Biochemist: The target is an HPt domain-containing protein from Psychrosphaera: MKNTFCVDDLIMNFEGLPEVMLIDALESYCSEAQVYITELRSADLETSVRHAHSVKTMSKMVGARFMATICEEFEKTEGSGKVKKEHILAHWPEVKIEIETYVASLKY

The starting nanobody, numbered sequentially along its chain, is: QVQLVETGGGLVQPGGSLRLSCTASGFTFNFAVWTWYRQAPGKQRELVAVISFTGRNTNYTDSVRGRFTISRDNTKNMVYLQMNSLKPEDTAVYYCNVVGLDSWGQGTQVTVSS

This is the structural model for those sequences.
């Protein structure tokens, strides 16, 4: 998957809202989801499922479509399917840099 | 299924106050960006207020700035709109929503009339 961050989803979700709210949502996603990702490394299964739910919800809001999809599958299967928490952990740096790059492009 | 319920509307005189409440069921919106919209008869639905999921940033349409306050209580999954100094032009059905959600509640009627 080349497109881990869908700008069209982001723009549609924030249509008609001030741009400051879109920028705040992106920056908050990077900082807040990072907290859940960091905790996910050592969390038990029950906590990992709750964290996946939170990251899924934040990812849908900002258009991080692939992260939302893998978090949703992990949540629904409670880690017993093909998506494991290690897939979520491995994908996070990629989606984070894509979003940070996009935010930088809006500010310059 | 996500269900949004708006309450707190009513009939008030100009200069009066109302507090609208919004609840959601079907999942927890701890990290949702919440909005209030309103729709007057014969007009399109318009944004009134927005609050970031941390609660740190708010924004308002110009016609309500300084009179309306959006707030949230993440522990109760509740969002509020405090409306002060109400004017006849504030008369509308008020709706809450979440960024990225494409379904709506029934809304709550606010009528400002002398």
């Amino acid at each position: 998957m080349k497109n881990t961050f869908c700008v069209d989803d982001l723009i549609m979700n924030f249509e008609g809202l001030p741009e400051v709210m879109l920028i705040d949502a992106l920056e908050s996603y990077c900082s807040e989801a990072q907290v859940y990702i960091t905790e996910l490394r050592s969390a038990d299964l029950e906590t990992s499922v709750r964290h996946a739910h939170s990251v899924k919800t934040m990812s849908k809001m900002v258009g991080a479509r692939f992260m939302a999809t893998i978090c949703e599958e992990f949540e629904k299967t409670e880690g017993s399917g093909k998506v494991k928490k290690e897939h979520i952990l491995a994908h996070w740096p990629e989606v984070k840099i894509e979003i940070e790059t996009y935010v930088a492009s809006l500010k310059y | 299924q996500v269900q949004l319920v708006e309450t707190g509307g009513g009939l008030v005189q100009p200069g009066g106050s109302l507090r609208l409440s919004c609840t959601a069921s079907g999942f927890t919106f701890n990290f949702a960006v919440w909005t209030w919209y309103r729709q007057a008869p014969g007009k399109q639905r318009e944004l009134v207020a927005v609050i970031s999921f941390t609660g740190r940033n708010t924004n308002y349409t110009d016609s309500v700035r300084g009179r309306f306050t959006i707030s949230r209580d993440n522990t109760k999954n509740m969002v509020y709109l405090q409306m002060n100094s109400l004017k006849p032009e504030d008369t509308a059905v008020y709706y809450c929503n979440v960024v990225g959600l494409d379904s709506w509640g029934q809304g709550t009627q606010v009528t400002v009339s002398s």

Structural biologist: The structures and binding effects here are all model predictions, and experiments might show something different.

Biochemist: Suppose we introduce T28A, V50F and N59V into the binder. Its Thr28 grazes target His53, while Val50 and Asn59 in CDR2 rest on target Met21 and Pro18. What happens to binding?

Structural biologist: Predicted binding drops sharply, and no reliable pose emerges. Phenylalanine may be too bulky against Met21, though any of the changes could be responsible. The starting design remains our reference.

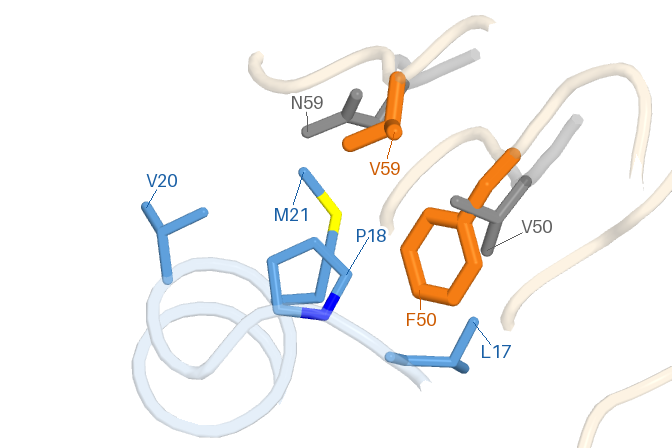
V50F and N59V near target Pro18 and Met21, with old side chains gray, new ones orange and target residues blue. Dashes in these pictures mark polar contacts in a single prediction; a bond that most other predictions lack is treated as absent in the text.

Biochemist: Can you tell me whether F27Y, F31L and V99L damage the interface? In CDR1, Phe27 brushes target His53 and Phe31 lies against target Tyr36, Ser54 and Met58. Val99 in CDR3 meets target Asn13 and Phe14.

Structural biologist: Yes, binding likely suffers badly. The model cannot place this mutant with confidence, so I can only suggest that losing the ring at 31 or reshaping 99 spoils the packing.

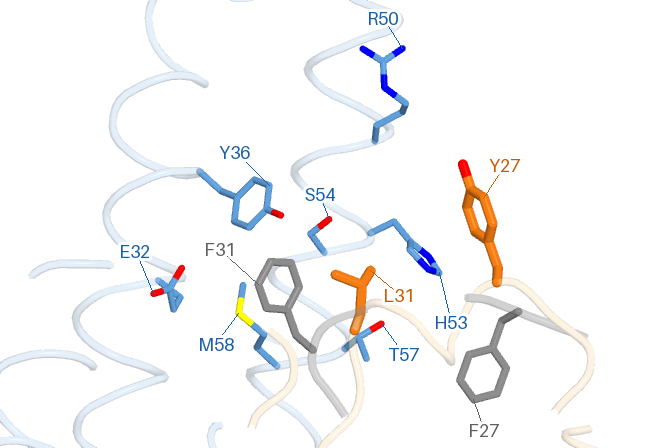
F31L and F27Y near target Tyr36, His53, Ser54 and Met58.

Biochemist: Would you expect T35D, F53Y and N59S to help? Thr35 just reaches target Leu17, Phe53 in CDR2 contacts target Ser28, Glu32 and Met61, and Asn59 sits on target Pro18.

Structural biologist: No, they should greatly hinder engagement, and the pose is uncertain. A charge beside a leucine could be costly, but that is not tested alone.

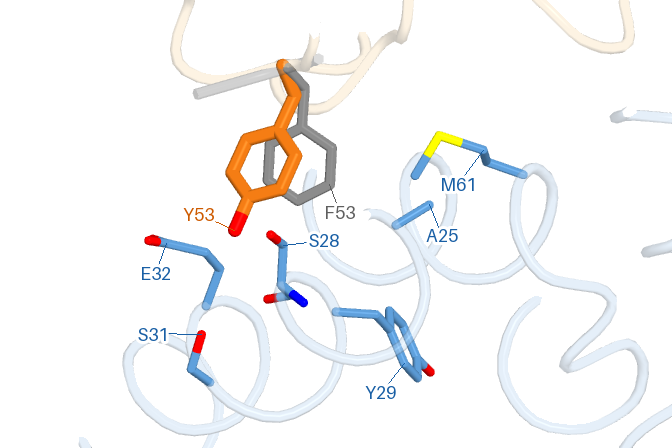
F53Y, laid onto the earlier design's pose, near target Ser28, Glu32 and Met61.

Biochemist: How do V33F, N57R and V99Y look? Val33 touches target Met61, Asn57 contacts target Met21 and hydrogen-bonds to target Asp24, and Val99 meets target Asn13 and Phe14.

Structural biologist: Very poor: predicted binding collapses, with no trustworthy pose. Every new side chain is much larger, so crowding is plausible.

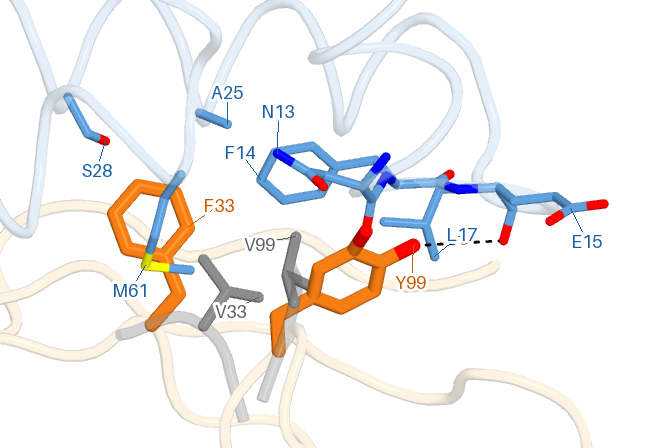
V99Y and V33F near target Asn13, Phe14 and Met61.

Biochemist: Are N30G, F31Y and N57D bad news? Asn30 has no lasting contact, Phe31 lies against target Tyr36, Ser54 and Met58, and Asn57 has its bond to target Asp24.

Structural biologist: No, good news: predicted binding rises, and this becomes the reference. Gly30 makes no contact, Tyr31 only grazes target Glu32, and Asp57 brushes target Val20 and Met21. However, binder Phe27 now reaches target Thr57, and the backbone of binder Phe53 bonds to Asp24. The gain may come from the loops settling differently.

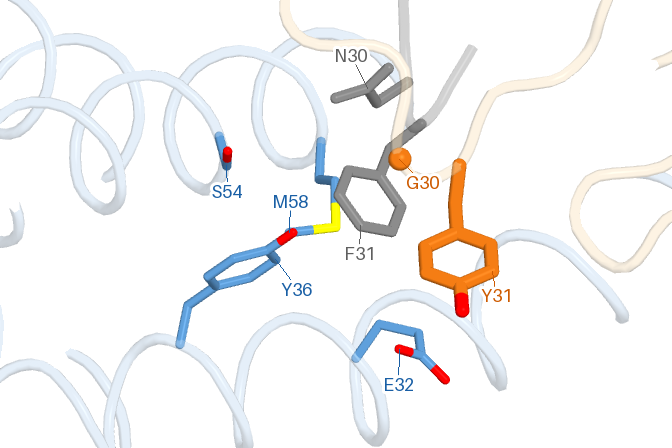
F31Y and N30G near target Glu32, Tyr36, Ser54 and Met58.

Biochemist: Say we add F29L, W34K and F53H. Phe29 and Trp34 have no steady contacts, while Phe53 has that backbone bond and spreads over target Ala25, Ser28, Glu32, Met58 and Met61. What happens?

Structural biologist: Computed binding decreases. Binder His53 keeps the backbone bond and adds a hydrogen bond to Ser28, but loses the other packing. Leu29 and Lys34 stay off the target. Small packing gains at binder Tyr31, Val33 and Ser52 apparently fail to compensate.

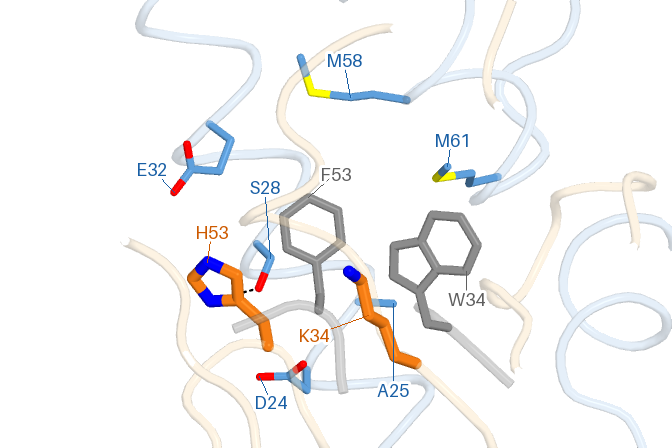
F53H and W34K, with target Asp24, Ser28, Met58 and Met61.

Biochemist: Do V33T, F53L and V99I damage the interface? Val33 now rests on target Phe14, Val99 on target Asn13 and Phe14, and Phe53 covers its broad patch.

Structural biologist: Yes, binding likely suffers heavily, and no dependable pose is found. Threonine brings a hydroxyl to a greasy spot and leucine lacks a flat ring, either of which might matter.

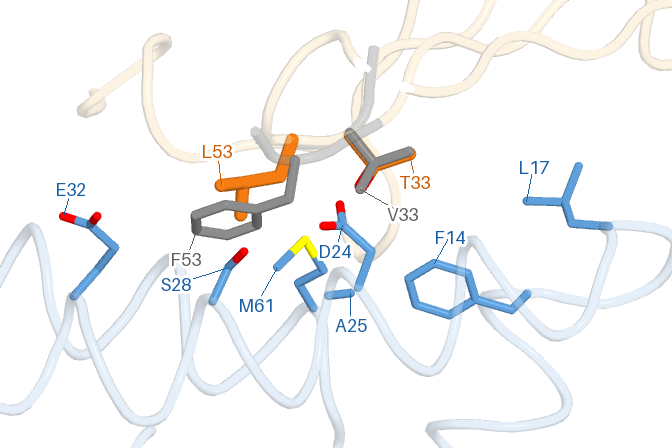
F53L and V33T near target Phe14, Ser28 and Met61.

Biochemist: Would F53L help alongside S52G and G100K? Besides Phe53's patch, that involves Ser52, which skims target Met21 and Asp24, and Gly100, which skims target Asn13.

Structural biologist: No, engagement should be far weaker, again without a clear pose. Both Leu53 mutants fare badly, which casts suspicion on leucine without isolating it.

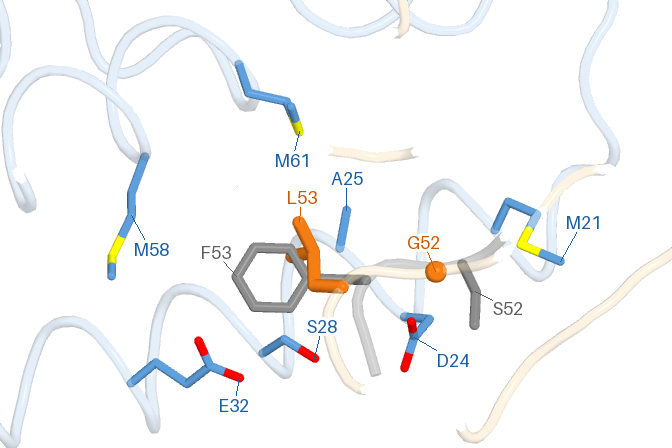
F53L and S52G near target Met21, Asp24 and Ser28.

Biochemist: How do F29L and F53H look without W34K? Phe29 is off the target, and Phe53 has its patch and its bond to target Asp24.

Structural biologist: Poor; modelled binding deteriorates. Leu29 makes no contact, and binder His53 retains only packing against target Ser28. So this pair loses ground even with Trp34 intact.

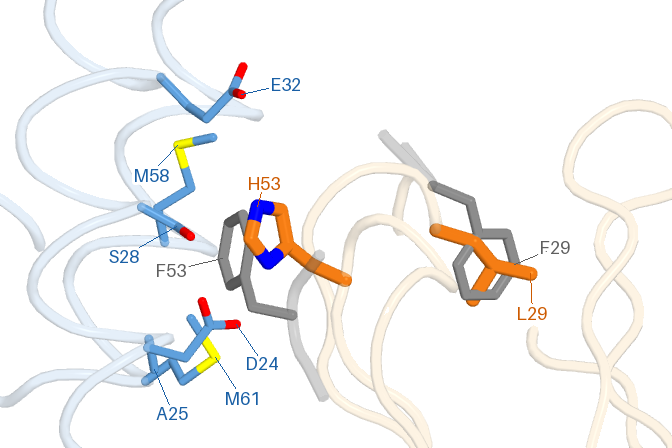
F53H and F29L, with target Asp24, Ser28 and Glu32.

Biochemist: Is F53H bad news with A32G? Ala32 in CDR1 has no stable contact, and Phe53 still spans target Asp24 to Met61.

Structural biologist: No, predicted binding rises greatly, giving a new reference. Binder His53 keeps the Asp24 bond and packs against target Ser28 and Glu32. Gly32 has no steady contact, but neighbouring Tyr31 now hydrogen-bonds to the backbone of target Ala25 and lies against target Ser28 and Tyr29. Binder Leu47 loses target Leu17. Perhaps glycine lets CDR1 bend while the smaller histidine leaves room for tyrosine. That would explain why histidine fares differently here, though A32G is never tested alone.

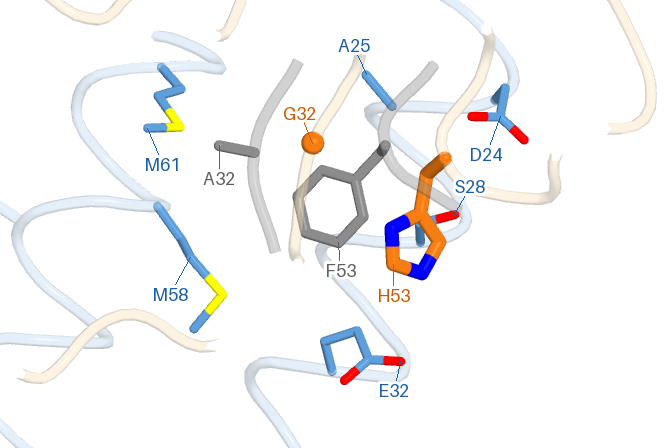
F53H and A32G, with target Asp24, Ala25, Ser28 and Glu32.

Biochemist: Suppose we introduce V33I, N59I and G100N. Val33 sits among target Phe14, Met21 and Ala25, Asn59 is on target Pro18, and Gly100 brushes target Asn13 and Met61. What happens?

Structural biologist: Predicted binding falls steeply, leaving no convincing pose. The space around Val33 may be too snug for another carbon, but the other changes could equally be at fault.

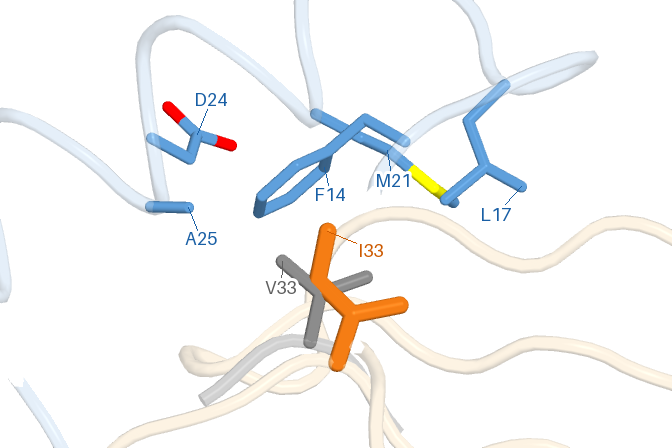
V33I near target Phe14, Met21 and Ala25.

Biochemist: Do T28G, F29L and W34K damage the interface? Thr28 grazes target His53, Ser54 and Thr57, Phe29 now contacts target Tyr36 and Met58, and Trp34 has no steady contact.

Structural biologist: No, they likely benefit binding, and this becomes the reference. The Gly28 backbone hydrogen-bonds to Ser54, and binder His53 gains a hydrogen bond to target Glu32. Leu29 only skims target Thr57 and Met61, and Lys34 stays clear. F29L and W34K appeared in weaker mutants earlier, so context seems to matter; removing the side chain at 28 may let the backbone approach the target helix.

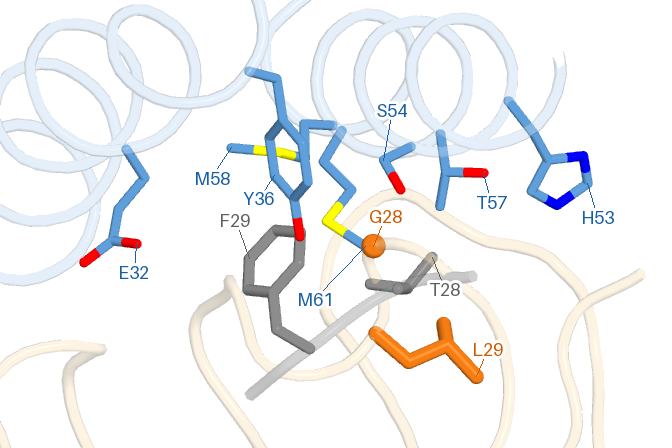
T28G and F29L near target Tyr36, Ser54, Thr57 and Met58.

Biochemist: Would you expect D57S and L101I to help? Asp57 leans on target Val20 and Met21, and Leu101 in CDR3 on target Met61.

Structural biologist: No, they should hinder engagement. Ile101 keeps Met61 and binder Ser52 picks up Met21, but Ser57 holds only Met21. Losing Val20 may contribute.

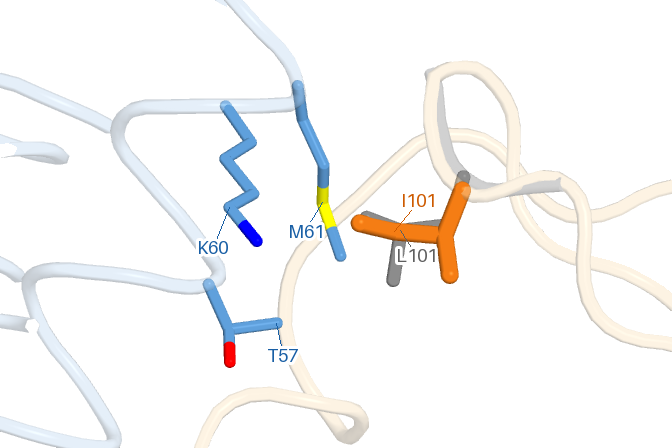
L101I near target Thr57, Lys60 and Met61.

Biochemist: How do I51L, D57F and G100N look? Ile51 grazes target Met21, Asp57 contacts target Val20 and Met21, and Gly100 skims target Asn13, Lys60 and Met61.

Structural biologist: Very poor in the prediction. Leu51 loses contact, while Phe57 adds target Asp24 and Asn100 packs against Asn13 and bonds to the Lys60 backbone. But the pose shifts: binder Phe27 leaves target Arg50 and His53, and Tyr31 loses its bond to target Ala25. The local gains seem to cost CDR1 its hold.

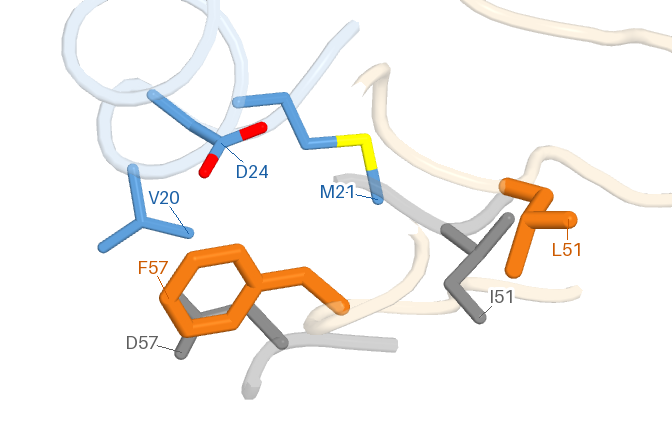
D57F and I51L near target Val20, Met21 and Asp24.

Biochemist: Are G28F and V33L bad news? Gly28 has its backbone bond to target Ser54, and Val33 contacts target Phe14 and Met21.

Structural biologist: Yes, predicted binding suffers. Leu33 adds target Ala25, but Phe28 has no steady contact, and binder His53 loses its bond to target Glu32. Other contacts are reshuffled, including a new backbone bond from binder Gln1 to target His53. This fits the idea that position 28 needs a close backbone approach.

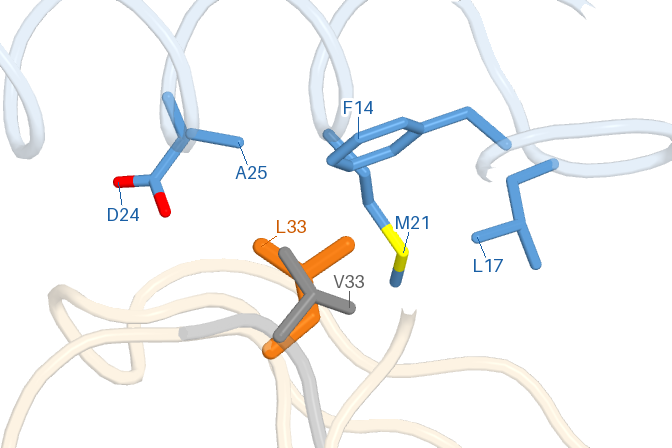
V33L near target Phe14, Met21 and Ala25.

Biochemist: Say we introduce Y31F, V50T and V99D. Tyr31 bonds to target Ala25 and nestles among target Ser28, Tyr29, Glu32, Met58, Met61 and Val62. Val50 and Val99 both touch target Leu17, with Met21 and Asn13 and Phe14 as their respective other partners. What happens?

Structural biologist: Computed binding plummets, and the pose is unresolved. Deleting the hydroxyl and putting polar groups against hydrophobic residues could both hurt.

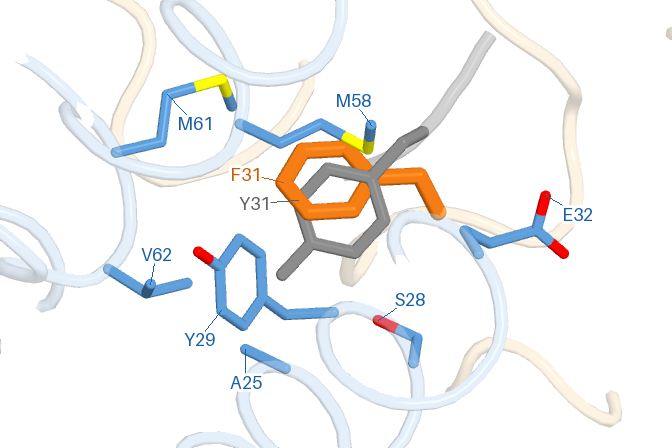
Y31F near target Ala25, Tyr29, Met58 and Val62.

Biochemist: Does Y31F damage the interface with V33F and D57N? Tyr31 has the Ala25 bond, Val33 touches target Phe14 and Met21, and Asp57 target Val20 and Met21.

Structural biologist: Yes, binding likely suffers severely. Phe31 keeps most of the packing but cannot make that bond. Phe33 extends to target Asp24 and Ala25, and Asn57 bonds to Asp24, while binder Ser52 loses Asp24 and binder His53 loses both hydrogen bonds. The larger ring at 33 may be pushing CDR2 aside.

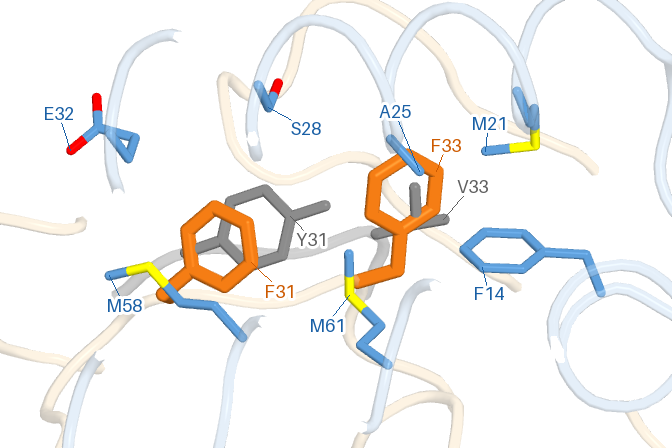
Y31F and V33F near target Phe14, Met21, Ala25 and Met58.

Biochemist: Would G32D, V50I and H53A help? Gly32 brushes target Met61, Val50 contacts target Leu17 and Met21, and binder His53 bonds to target Asp24 and Glu32.

Structural biologist: No, they should hinder engagement greatly, and no credible pose remains. Alanine cannot make the Glu32 bond, and aspartate may restrict a loop that benefits from glycine.

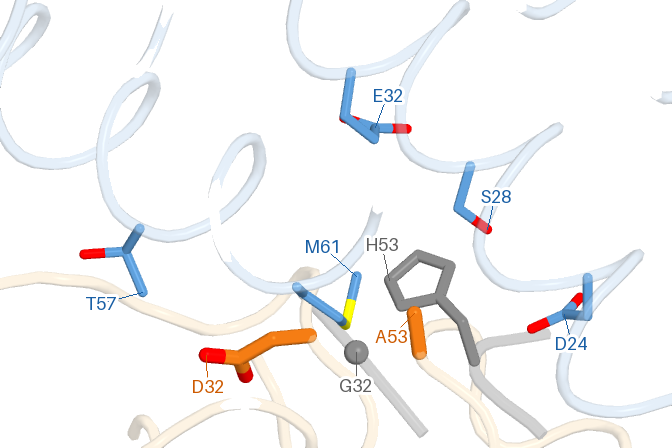
H53A and G32D near target Asp24, Glu32 and Met61.

Biochemist: How do T58G and L101M look? Thr58 grazes target Met21, and Leu101 rests on target Met61.

Structural biologist: Unremarkable, with predicted binding about the same, so the reference stays. Gly58 still grazes Met21, Met101 loses steady contact, and binder Asp57 slips off Met21. Those lost contacts may matter little.

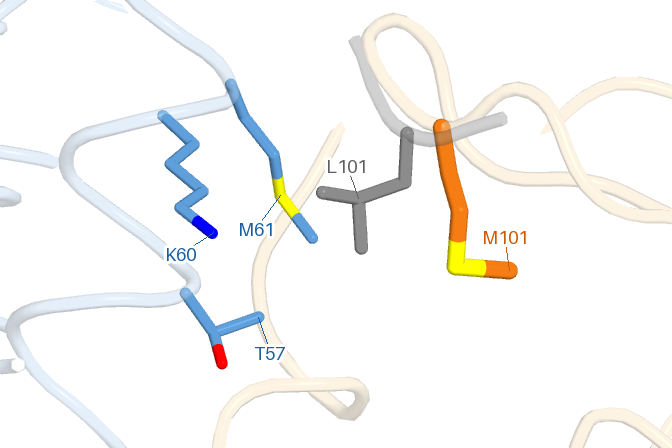
L101M near target Thr57, Lys60 and Met61.

Biochemist: Which design comes out best?

Structural biologist: The one carrying T28G, F29L, N30G, F31Y, A32G, W34K, F53H and N57D. It has a confidently modelled interface and is predicted to bind far better than the start: QVQLVETGGGLVQPGGSLRLSCTASGFGLGYGVKTWYRQAPGKQRELVAVISHTGRDTNYTDSVRGRFTISRDNTKNMVYLQMNSLKPEDTAVYYCNVVGLDSWGQGTQVTVSS

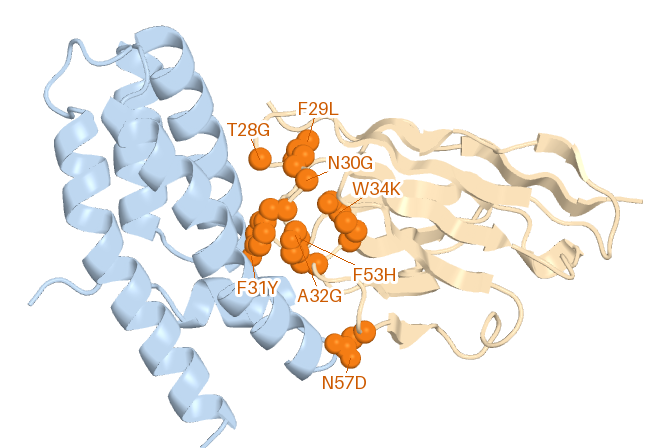
The final complex, with the target pale blue, the binder pale orange and side chains that differ from the start as orange spheres.

Biochemist: What does this target want from a binder?

Structural biologist: The predictions favor tyrosine at binder position 31, with its ring packed between target helices and a hydrogen bond to the Ala25 backbone. They favor glycine at 28 and 32, probably for loop shape, and Phe27 against target Arg50 and His53. In that setting, histidine at 53 links target Asp24 and Glu32, with binder Ser52 and Thr54 also holding Asp24. Valines at 33, 50 and 99 cover the hydrophobic patch of target Phe14, Leu17 and Met21, flanked by binder Asp57 and Asn59, while binder Val98 and Leu101 meet target Met61.

They argue against enlarging those valines or making them polar, removing the Tyr31 hydroxyl, or adding bulk that gains a contact while displacing these anchors. Since every mutant combines changes, each preference for a single position remains an inference.